The target is a bacterial ABM domain-containing protein.

Target sequence: MTSRVYVLAQFKPKAGKEAELFNVLKSLEPDSYREEGCIQYMLTRQIDHPSATRNDYPIVFNEIWQDAESWAAHGRRKQIQHFFNSQVKDPAGLVEDAIVTAYSDEGYDYDAPCFDV

Starting nanobody, numbered sequentially along the chain: DVQLVESGGGLVQPGGSLRLSCAASGFDIEFSAMGWFRQAPGKEREFIGAILVLFNLTYYADSEQGRFTISRDNSKNTLYLQMNSLRPEDTAVYYCAKHPNLVGKKFGPKEYDYWGQGTLVTVSS

Folding the sequences together gives this model.
Amino acid sequence: MTSRVYVLAQFKPKAGKEAELFNVLKSLEPDSYREEGCIQYMLTRQIDHPSATRNDYPIVFNEIWQDAESWAAHGRRKQIQHFFNSQVKDPAGLVEDAIVTAYSDEGYDYDAPCFDV
Amino acid sequence: DVQLVESGGGLVQPGGSLRLSCAASGFDIEFSAMGWFRQAPGKEREFIGAILVLFNLTYYADSEQGRFTISRDNSKNTLYLQMNSLRPEDTAVYYCAKHPNLVGKKFGPKEYDYWGQGTLVTVSS
Repeated sequence: MTSRVYVLAQFKPKAGKEAELFNVLKSLEPDSYREEGCIQYMLTRQIDHPSATRNDYPIVFNEIWQDAESWAAHGRRKQIQHFFNSQVKDPAGLVEDAIVTAYSDEGYDYDAPCFDV
Repeated sequence: DVQLVESGGGLVQPGGSLRLSCAASGFDIEFSAMGWFRQAPGKEREFIGAILVLFNLTYYADSEQGRFTISRDNSKNTLYLQMNSLRPEDTAVYYCAKHPNLVGKKFGPKEYDYWGQGTLVTVSS
């Protein structure tokens, strides 16, 4: 039984660049969804809600990968490396900072007969 | 347990080259941001460079001017620092370090949570 990897890739845009960065990141979704082992690859934007803490990383990819190797293969794709080189590393890029965290589902059995309580 | 063990230090003449190794255990370097630092006697720990391994992104301190290259071998869980055109002022204890954030762009020593014990490089005639 393999453990799925849940990834939060959180982006802080440079001042005035949020909409542009969102569009650039959105362009990564189609080919990423088609990757072997991609379960979810969804770009989201922070909302202003009284029950939620605001933070400085308003744009988040919510990713789920079948296993760690599928996620590593994603990171090796030219499109993904190009994004990081042009937008994160390059001083002229749109990203001020990024935080990527990964979580395990600990081999959860999604086919288990009882998932109610 | 996270451990980092540097090796490959030693005595080298000015103009020489040396490759340092950082053997990692307790975590997978492929999913890590790693850095190299050095500390000369009486000085603060100085940033040399960093690598965001999964994305093959490297950063170098401006002072190194292309003399040092960071690489890795994921199958050996090992990070490397290739140092060329060494000078006496490169004499220091060299450290590798692990950053808690995979894509972190803050390179101060306080940003790194695990450190090796260091390897001494001496550059002398």

All structures and binding outcomes described here were predicted by computation, and none was measured.

The first mutant changed Phe55 to Tyr in the binder's CDR2, where the phenyl ring lay against the target's helical residues Gly75, Ile80 and Phe84. It came out ahead in the prediction and became the parent sequence. Tyrosine touched the same residues, so the aromatic packing was preserved, but the contacts did not reveal what the hydroxyl added.

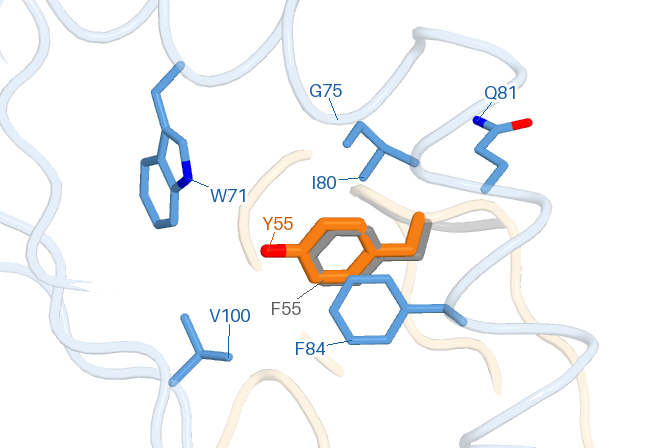
Phe55 to Tyr, with the old side chain in gray, the new one in orange, and target residues including Gly75, Ile80 and Phe84 in blue. In every panel, a dashed line is a polar contact in that particular model; the text goes by what most predictions agree on, which may be fewer bonds.

The next mutant combined Glu30 to Trp, Tyr59 to Asp and Val103 to Glu, one in each CDR. Glu30 had formed a salt bridge with target Arg76, Tyr59 had rested on target Lys89, and Val103 had met target Ala98 and Val100. By the model, this mutant was far less likely to bind, and it was dropped. It could not be placed reliably on the target. Losing a charge pair or putting charges at packing sites could each have been responsible.

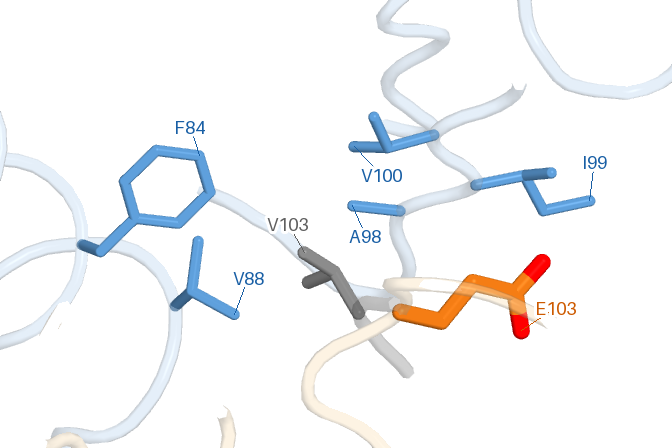
Val103 to Glu, laid onto the parent's pose near target Ala98, Ile99 and Val100.

In CDR1, Phe31 to Tyr altered a ring that sat against Ala68, Trp71 and Ala72 of a target helix. The substitution was expected to hurt badly, so phenylalanine stayed. No dependable complex emerged. This nonpolar patch probably offered a hydroxyl neither room nor a hydrogen-bonding partner, a reminder that the same substitution can act differently at different sites.

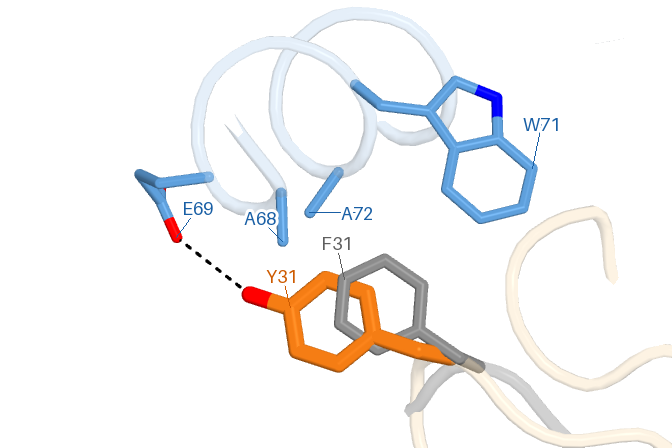
Phe31 to Tyr beside target Ala68, Glu69, Trp71 and Ala72.

Tyr59 to Asp was then tested alone, replacing the CDR2 ring that lay along target Lys89. It fell far behind in the prediction and was discarded. Its binding position was uncertain, so this substitution sufficed to reproduce the triple mutant's result. Aspartate can pair with lysine, but the useful interaction here was probably a broad ring against the lysine's hydrocarbon stem.

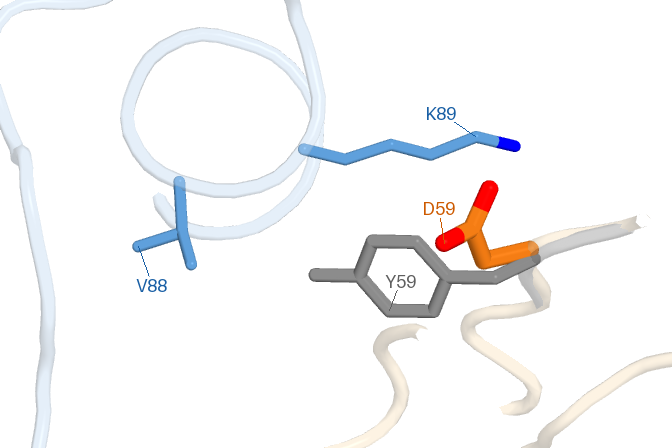
Tyr59 to Asp, superimposed on the parent's pose by target Val88 and Lys89.

Also in CDR2, Leu54 to Asp replaced a side chain nestled against target Trp71, Ala72 and Gly75. This was predicted to destabilize the complex severely, and leucine was retained. The model found no convincing arrangement of the two proteins, plausibly because burying a carboxylate on a nonpolar helix face strips away its water without compensation.

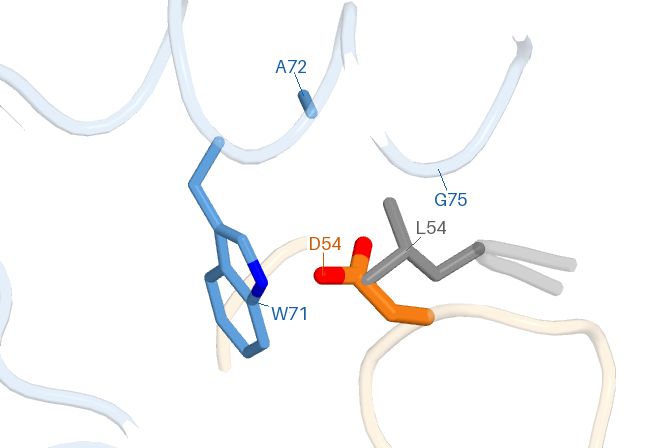
Leu54 to Asp with target Trp71, Ala72 and Gly75.

Tyr55 to Arg exchanged the binder's ring on target Gly75, Ile80 and Phe84 for a long, positively charged side chain. The model rated the mutant much less likely to bind, leaving the parent sequence unchanged. No trustworthy binding geometry was found. Flexible, charged arginine was presumably a poor match for a surface that accepted both phenylalanine and tyrosine.

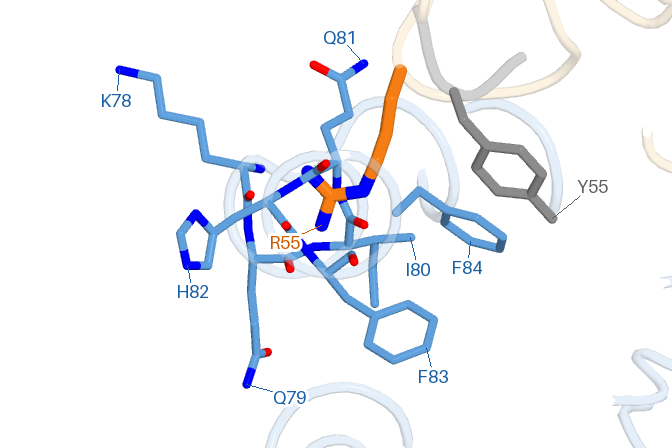
Tyr55 to Arg, laid onto the parent's pose alongside target Lys78 through Phe84.

Another mutant joined Tyr55 to Gln with two CDR3 substitutions, Leu102 to Phe and Lys105 to Gln. Tyr55 had covered the patch around target Ile80, Leu102 had touched target Trp71 and Val100, and Lys105 had hydrogen-bonded to the backbone of target Val88. Together they came out far behind in the prediction and were set aside. There was no reliable complex to inspect, and the effects of removing a ring, adding bulk and removing a charge could not be separated.

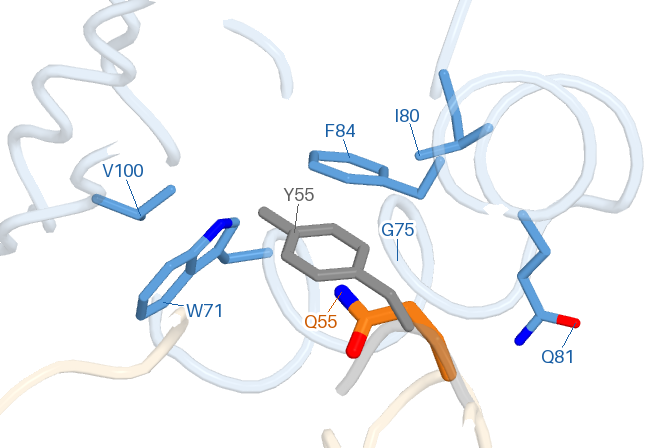
Tyr55 to Gln, overlaid on the parent's pose near target Gly75, Ile80 and Phe84.

Leu57 to Ile moved the branch point of a CDR2 side chain in contact with target Phe84, Asn85 and Lys89. The substitution was expected to help, and it entered the parent sequence. Isoleucine kept the same neighbors. Branching nearer the backbone may have improved the fit or steadied the loop, though the contacts alone gave no explanation.

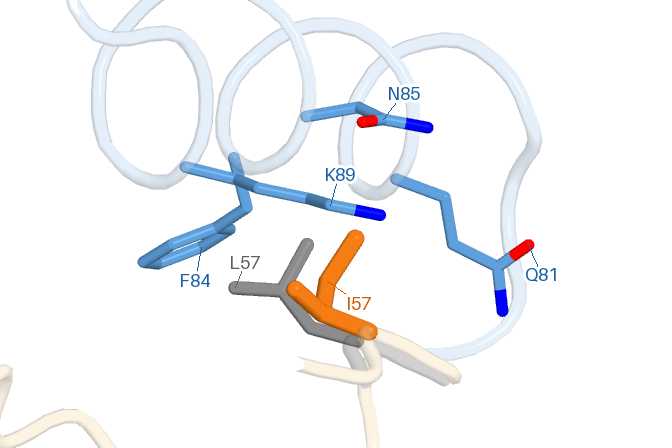
Leu57 to Ile among target Gln81, Phe84, Asn85 and Lys89.

Ala33 to Gly removed a methyl group from a CDR1 residue with no persistent contact to the target. The mutant came out behind in the prediction and was not kept. Gly33 also stayed off the target, but Asn101 in CDR3 lost its hydrogen bond to the backbone of target Ala98 and its packing against target Ile99. The methyl may have helped support the neighboring loop.

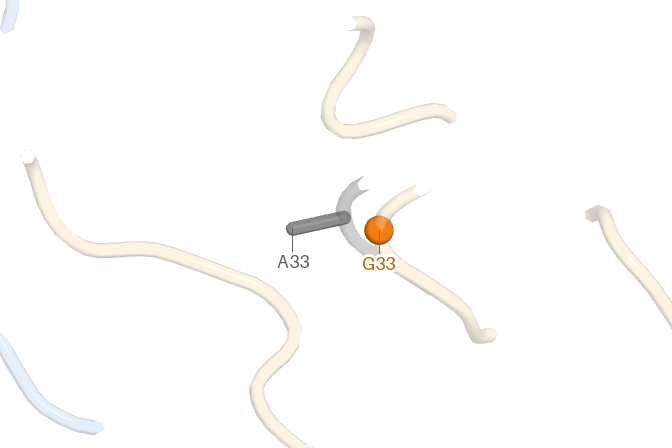
Ala33 to Gly, with no target residue close enough to draw.

Phe31 to Ile put a branched aliphatic group in place of the binder's ring on target Ala68, Trp71 and Ala72. By the model, binding became less likely, so the parent sequence stood. Isoleucine still reached Trp71 and Ala72 but missed Ala68, suggesting that this site needed the ring's reach as well as its nonpolar character.

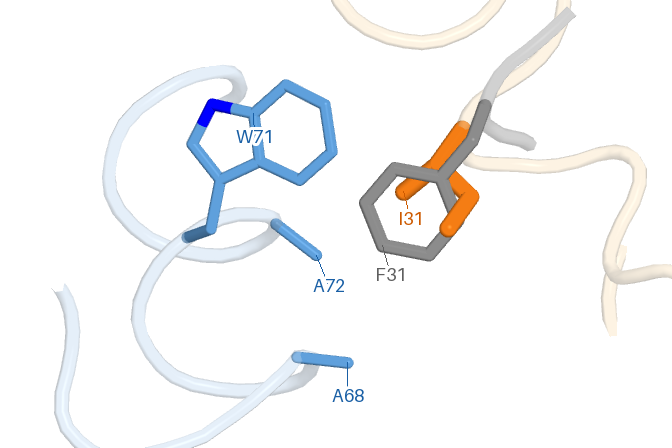
Phe31 to Ile against target Ala68, Trp71 and Ala72.

Met34 to Leu changed another CDR1 residue that lacked a lasting target contact. The prediction was essentially unchanged, and the substitution was not adopted. Leucine likewise did not engage the target, and one hydrophobic side chain apparently served about as well as the other.

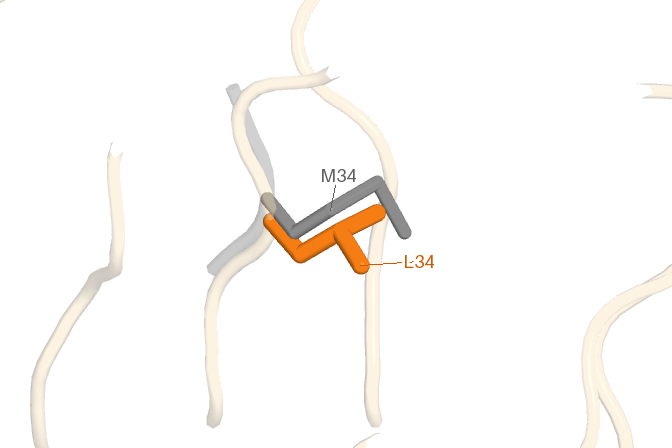
Met34 to Leu, with no target residue within drawing range.

Ala33 to Gly and Met34 to Leu were next combined with Leu52 to Asp in CDR2. None of the original residues touched the target consistently. The combination was predicted to stabilize the complex, and all three substitutions passed into the parent sequence. The new residues made no regular target contacts either. Binder Asn101 again lost its hold on target Ala98 and Ile99, and binder Val103 left target Ala98, so the contacts did not explain the gain. Because Asp52 was never tested alone, its own effect could not be distinguished from a joint effect on loop shape.

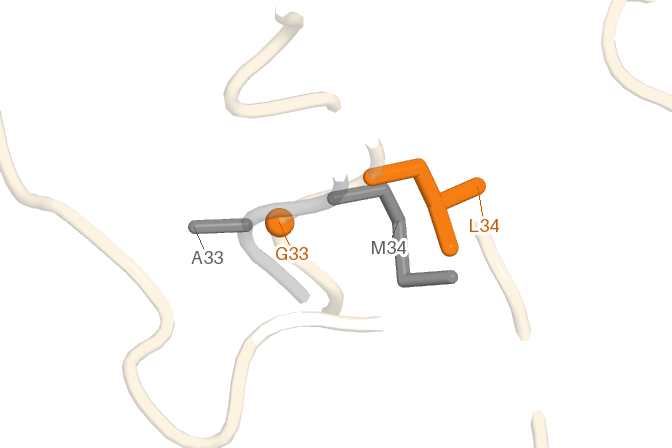
Ala33 to Gly and Met34 to Leu, with no target residue near enough to show.

The following mutant carried Glu30 to Ala, Phe31 to Tyr and Leu102 to Val. These binder positions had supplied, respectively, the salt bridge to target Arg76, the ring against the helix around target Ala72, and the packing on target Trp71 and Val100. The set was expected to hurt greatly and was rejected. The model could not settle on a bound structure. Tyr31 had already been damaging alone in an earlier parent, so the result said little about the other two substitutions.

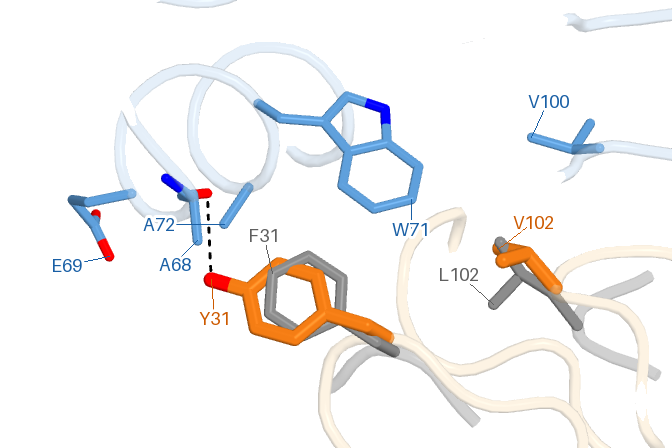
Phe31 to Tyr and Leu102 to Val with target Ala68, Glu69, Trp71, Ala72 and Val100.

Phe31 to Lys introduced a positive charge where the binder's ring met target Ala68, Trp71 and Ala72. The prediction put this mutant far behind, and it went no further. No credible placement resulted. As with tyrosine, a polar tip seemed unsuited to this patch, and lysine also gave up the flat packing surface.

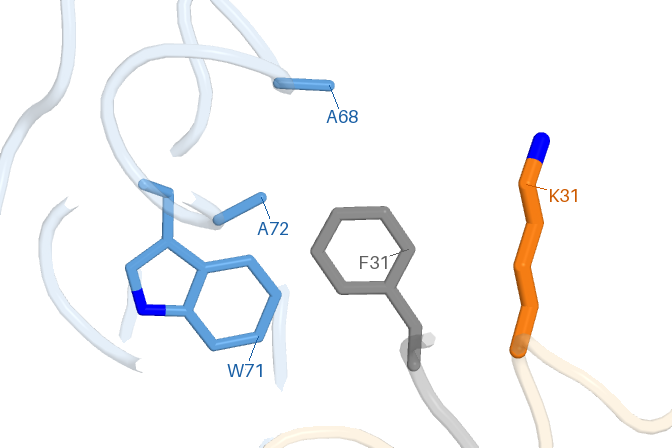
Phe31 to Lys near target Ala68, Trp71 and Ala72.

Phe31 to Val tried a small nonpolar side chain in place of the ring spanning those same target residues. It was predicted to destabilize the complex strongly, and phenylalanine again remained. Valine touched only target Trp71, and a new backbone hydrogen bond from binder Lys105 to target Asp97 did not compensate. Although isoleucine had been tested in a different parent, the trend suggested that shorter side chains covered progressively less of the helix.

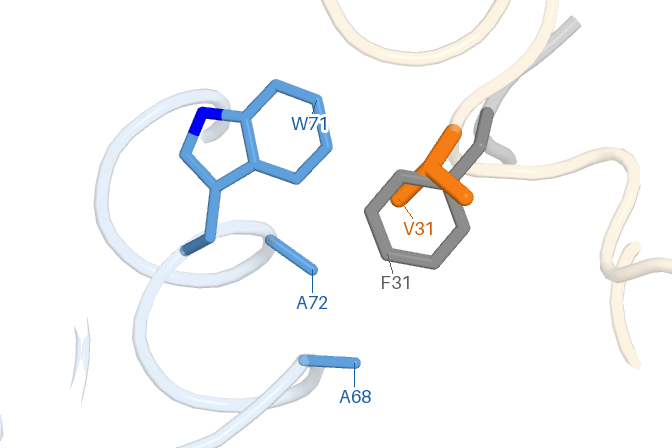
Phe31 to Val beside target Ala68, Trp71 and Ala72.

Leu102 to Phe, now on its own, enlarged the CDR3 residue that lay against target Trp71 and Val100. The mutant was far less likely to bind, by the model, and was not carried forward. The ring kept target Val100 and reached target Phe84, Val88 and Ala98, but lost Trp71, while binder Lys106 gained a salt bridge to target Asp97. The extra bulk may have forced the loop into a less favorable position, which would explain why added contacts brought no benefit.

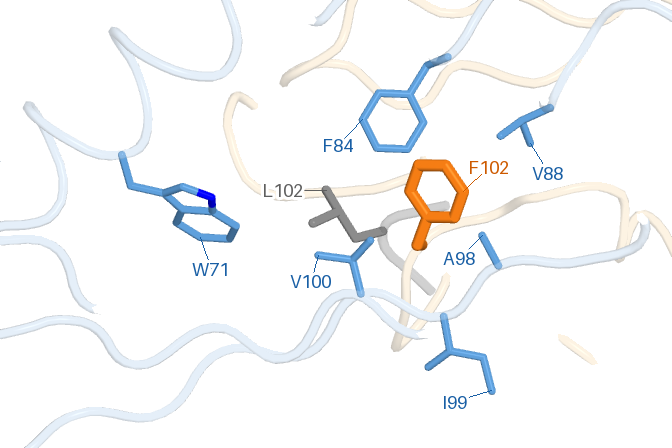
Leu102 to Phe amid target Trp71, Phe84, Val88, Ala98 and Val100.

Gly104 to Ser added a small side chain at a CDR3 position without a sustained target contact. This mutant came out ahead in the prediction and became the parent sequence. Serine made no lasting contact either, so any explanation had to be indirect. It may have limited the loop's flexibility and favored the bound shape.

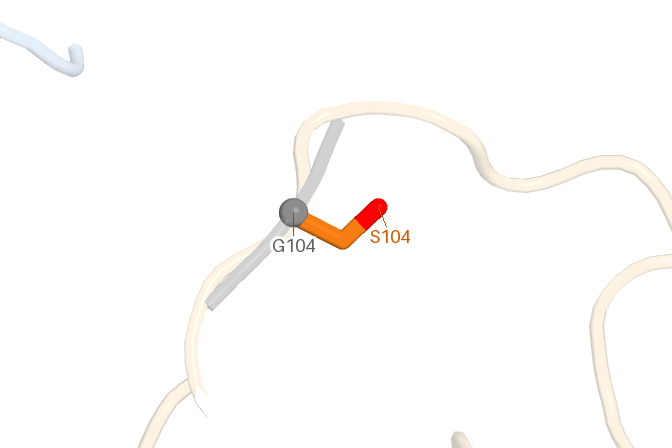
Gly104 to Ser, with no target residue close enough to appear.

Lys110 to Ser removed a charge farther along CDR3, from a residue that did not regularly meet the target. The model found binding about equally likely, and lysine was kept. Serine also stayed clear of the target, consistent with a position that contributed little to the interface.

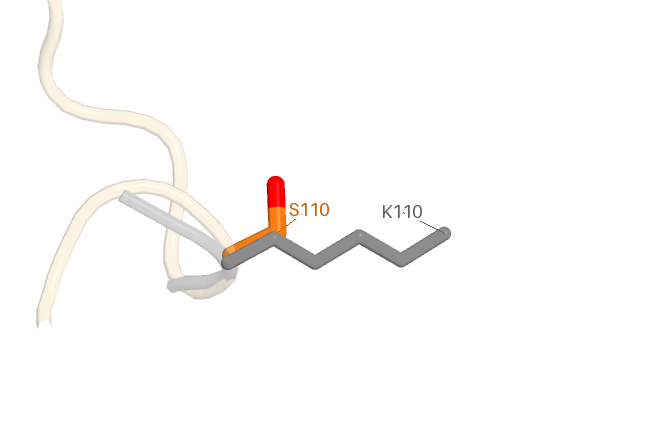
Lys110 to Ser, with no target residue near enough to be drawn.

The best design overall carried Ala33 to Gly, Met34 to Leu, Leu52 to Asp, Phe55 to Tyr, Leu57 to Ile and Gly104 to Ser. It came out far ahead of the starting nanobody in the prediction, and its interface was modelled with confidence.

Final sequence: DVQLVESGGGLVQPGGSLRLSCAASGFDIEFSGLGWFRQAPGKEREFIGAIDVLYNITYYADSEQGRFTISRDNSKNTLYLQMNSLRPEDTAVYYCAKHPNLVSKKFGPKEYDYWGQGTLVTVSS

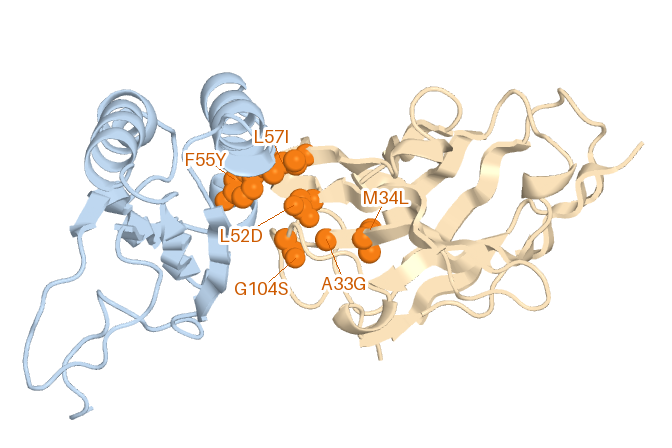
The whole final complex, with the target in pale blue, the binder in pale orange, and side chains that differ from the start as orange spheres.

Taken together, the predictions favored a binder that covered the target's helical surface around Trp71 and Phe84 with closely fitted, largely nonpolar side chains. Binder position 31 did best with phenylalanine, which spanned target Ala68, Trp71 and Ala72. In CDR2, the preferred residues were leucine at 54, an aromatic ring at 55 with tyrosine ahead of phenylalanine, isoleucine at 57, and tyrosine at 59 against target Lys89. In CDR3, leucine at 102 linked target Trp71 to the strand residue Val100, which binder Val103 also touched.

Polar contacts accompanied this packing in the final model. Binder Glu30 paired with target Arg76, binder Asn56 and Thr58 made backbone hydrogen bonds to target Asn85 and Lys89, and binder Lys105 bonded to the backbone of target Val88 and Glu96, although no mutant isolated the worth of these interactions. The predictions disfavored a charge at binder positions 31, 54, 55 or 59, a hydroxyl or a shorter side chain at 31, and a bulky ring at 102. They favored conservative refinements at 55 and 57, along with certain loop substitutions that made no direct contact with the target.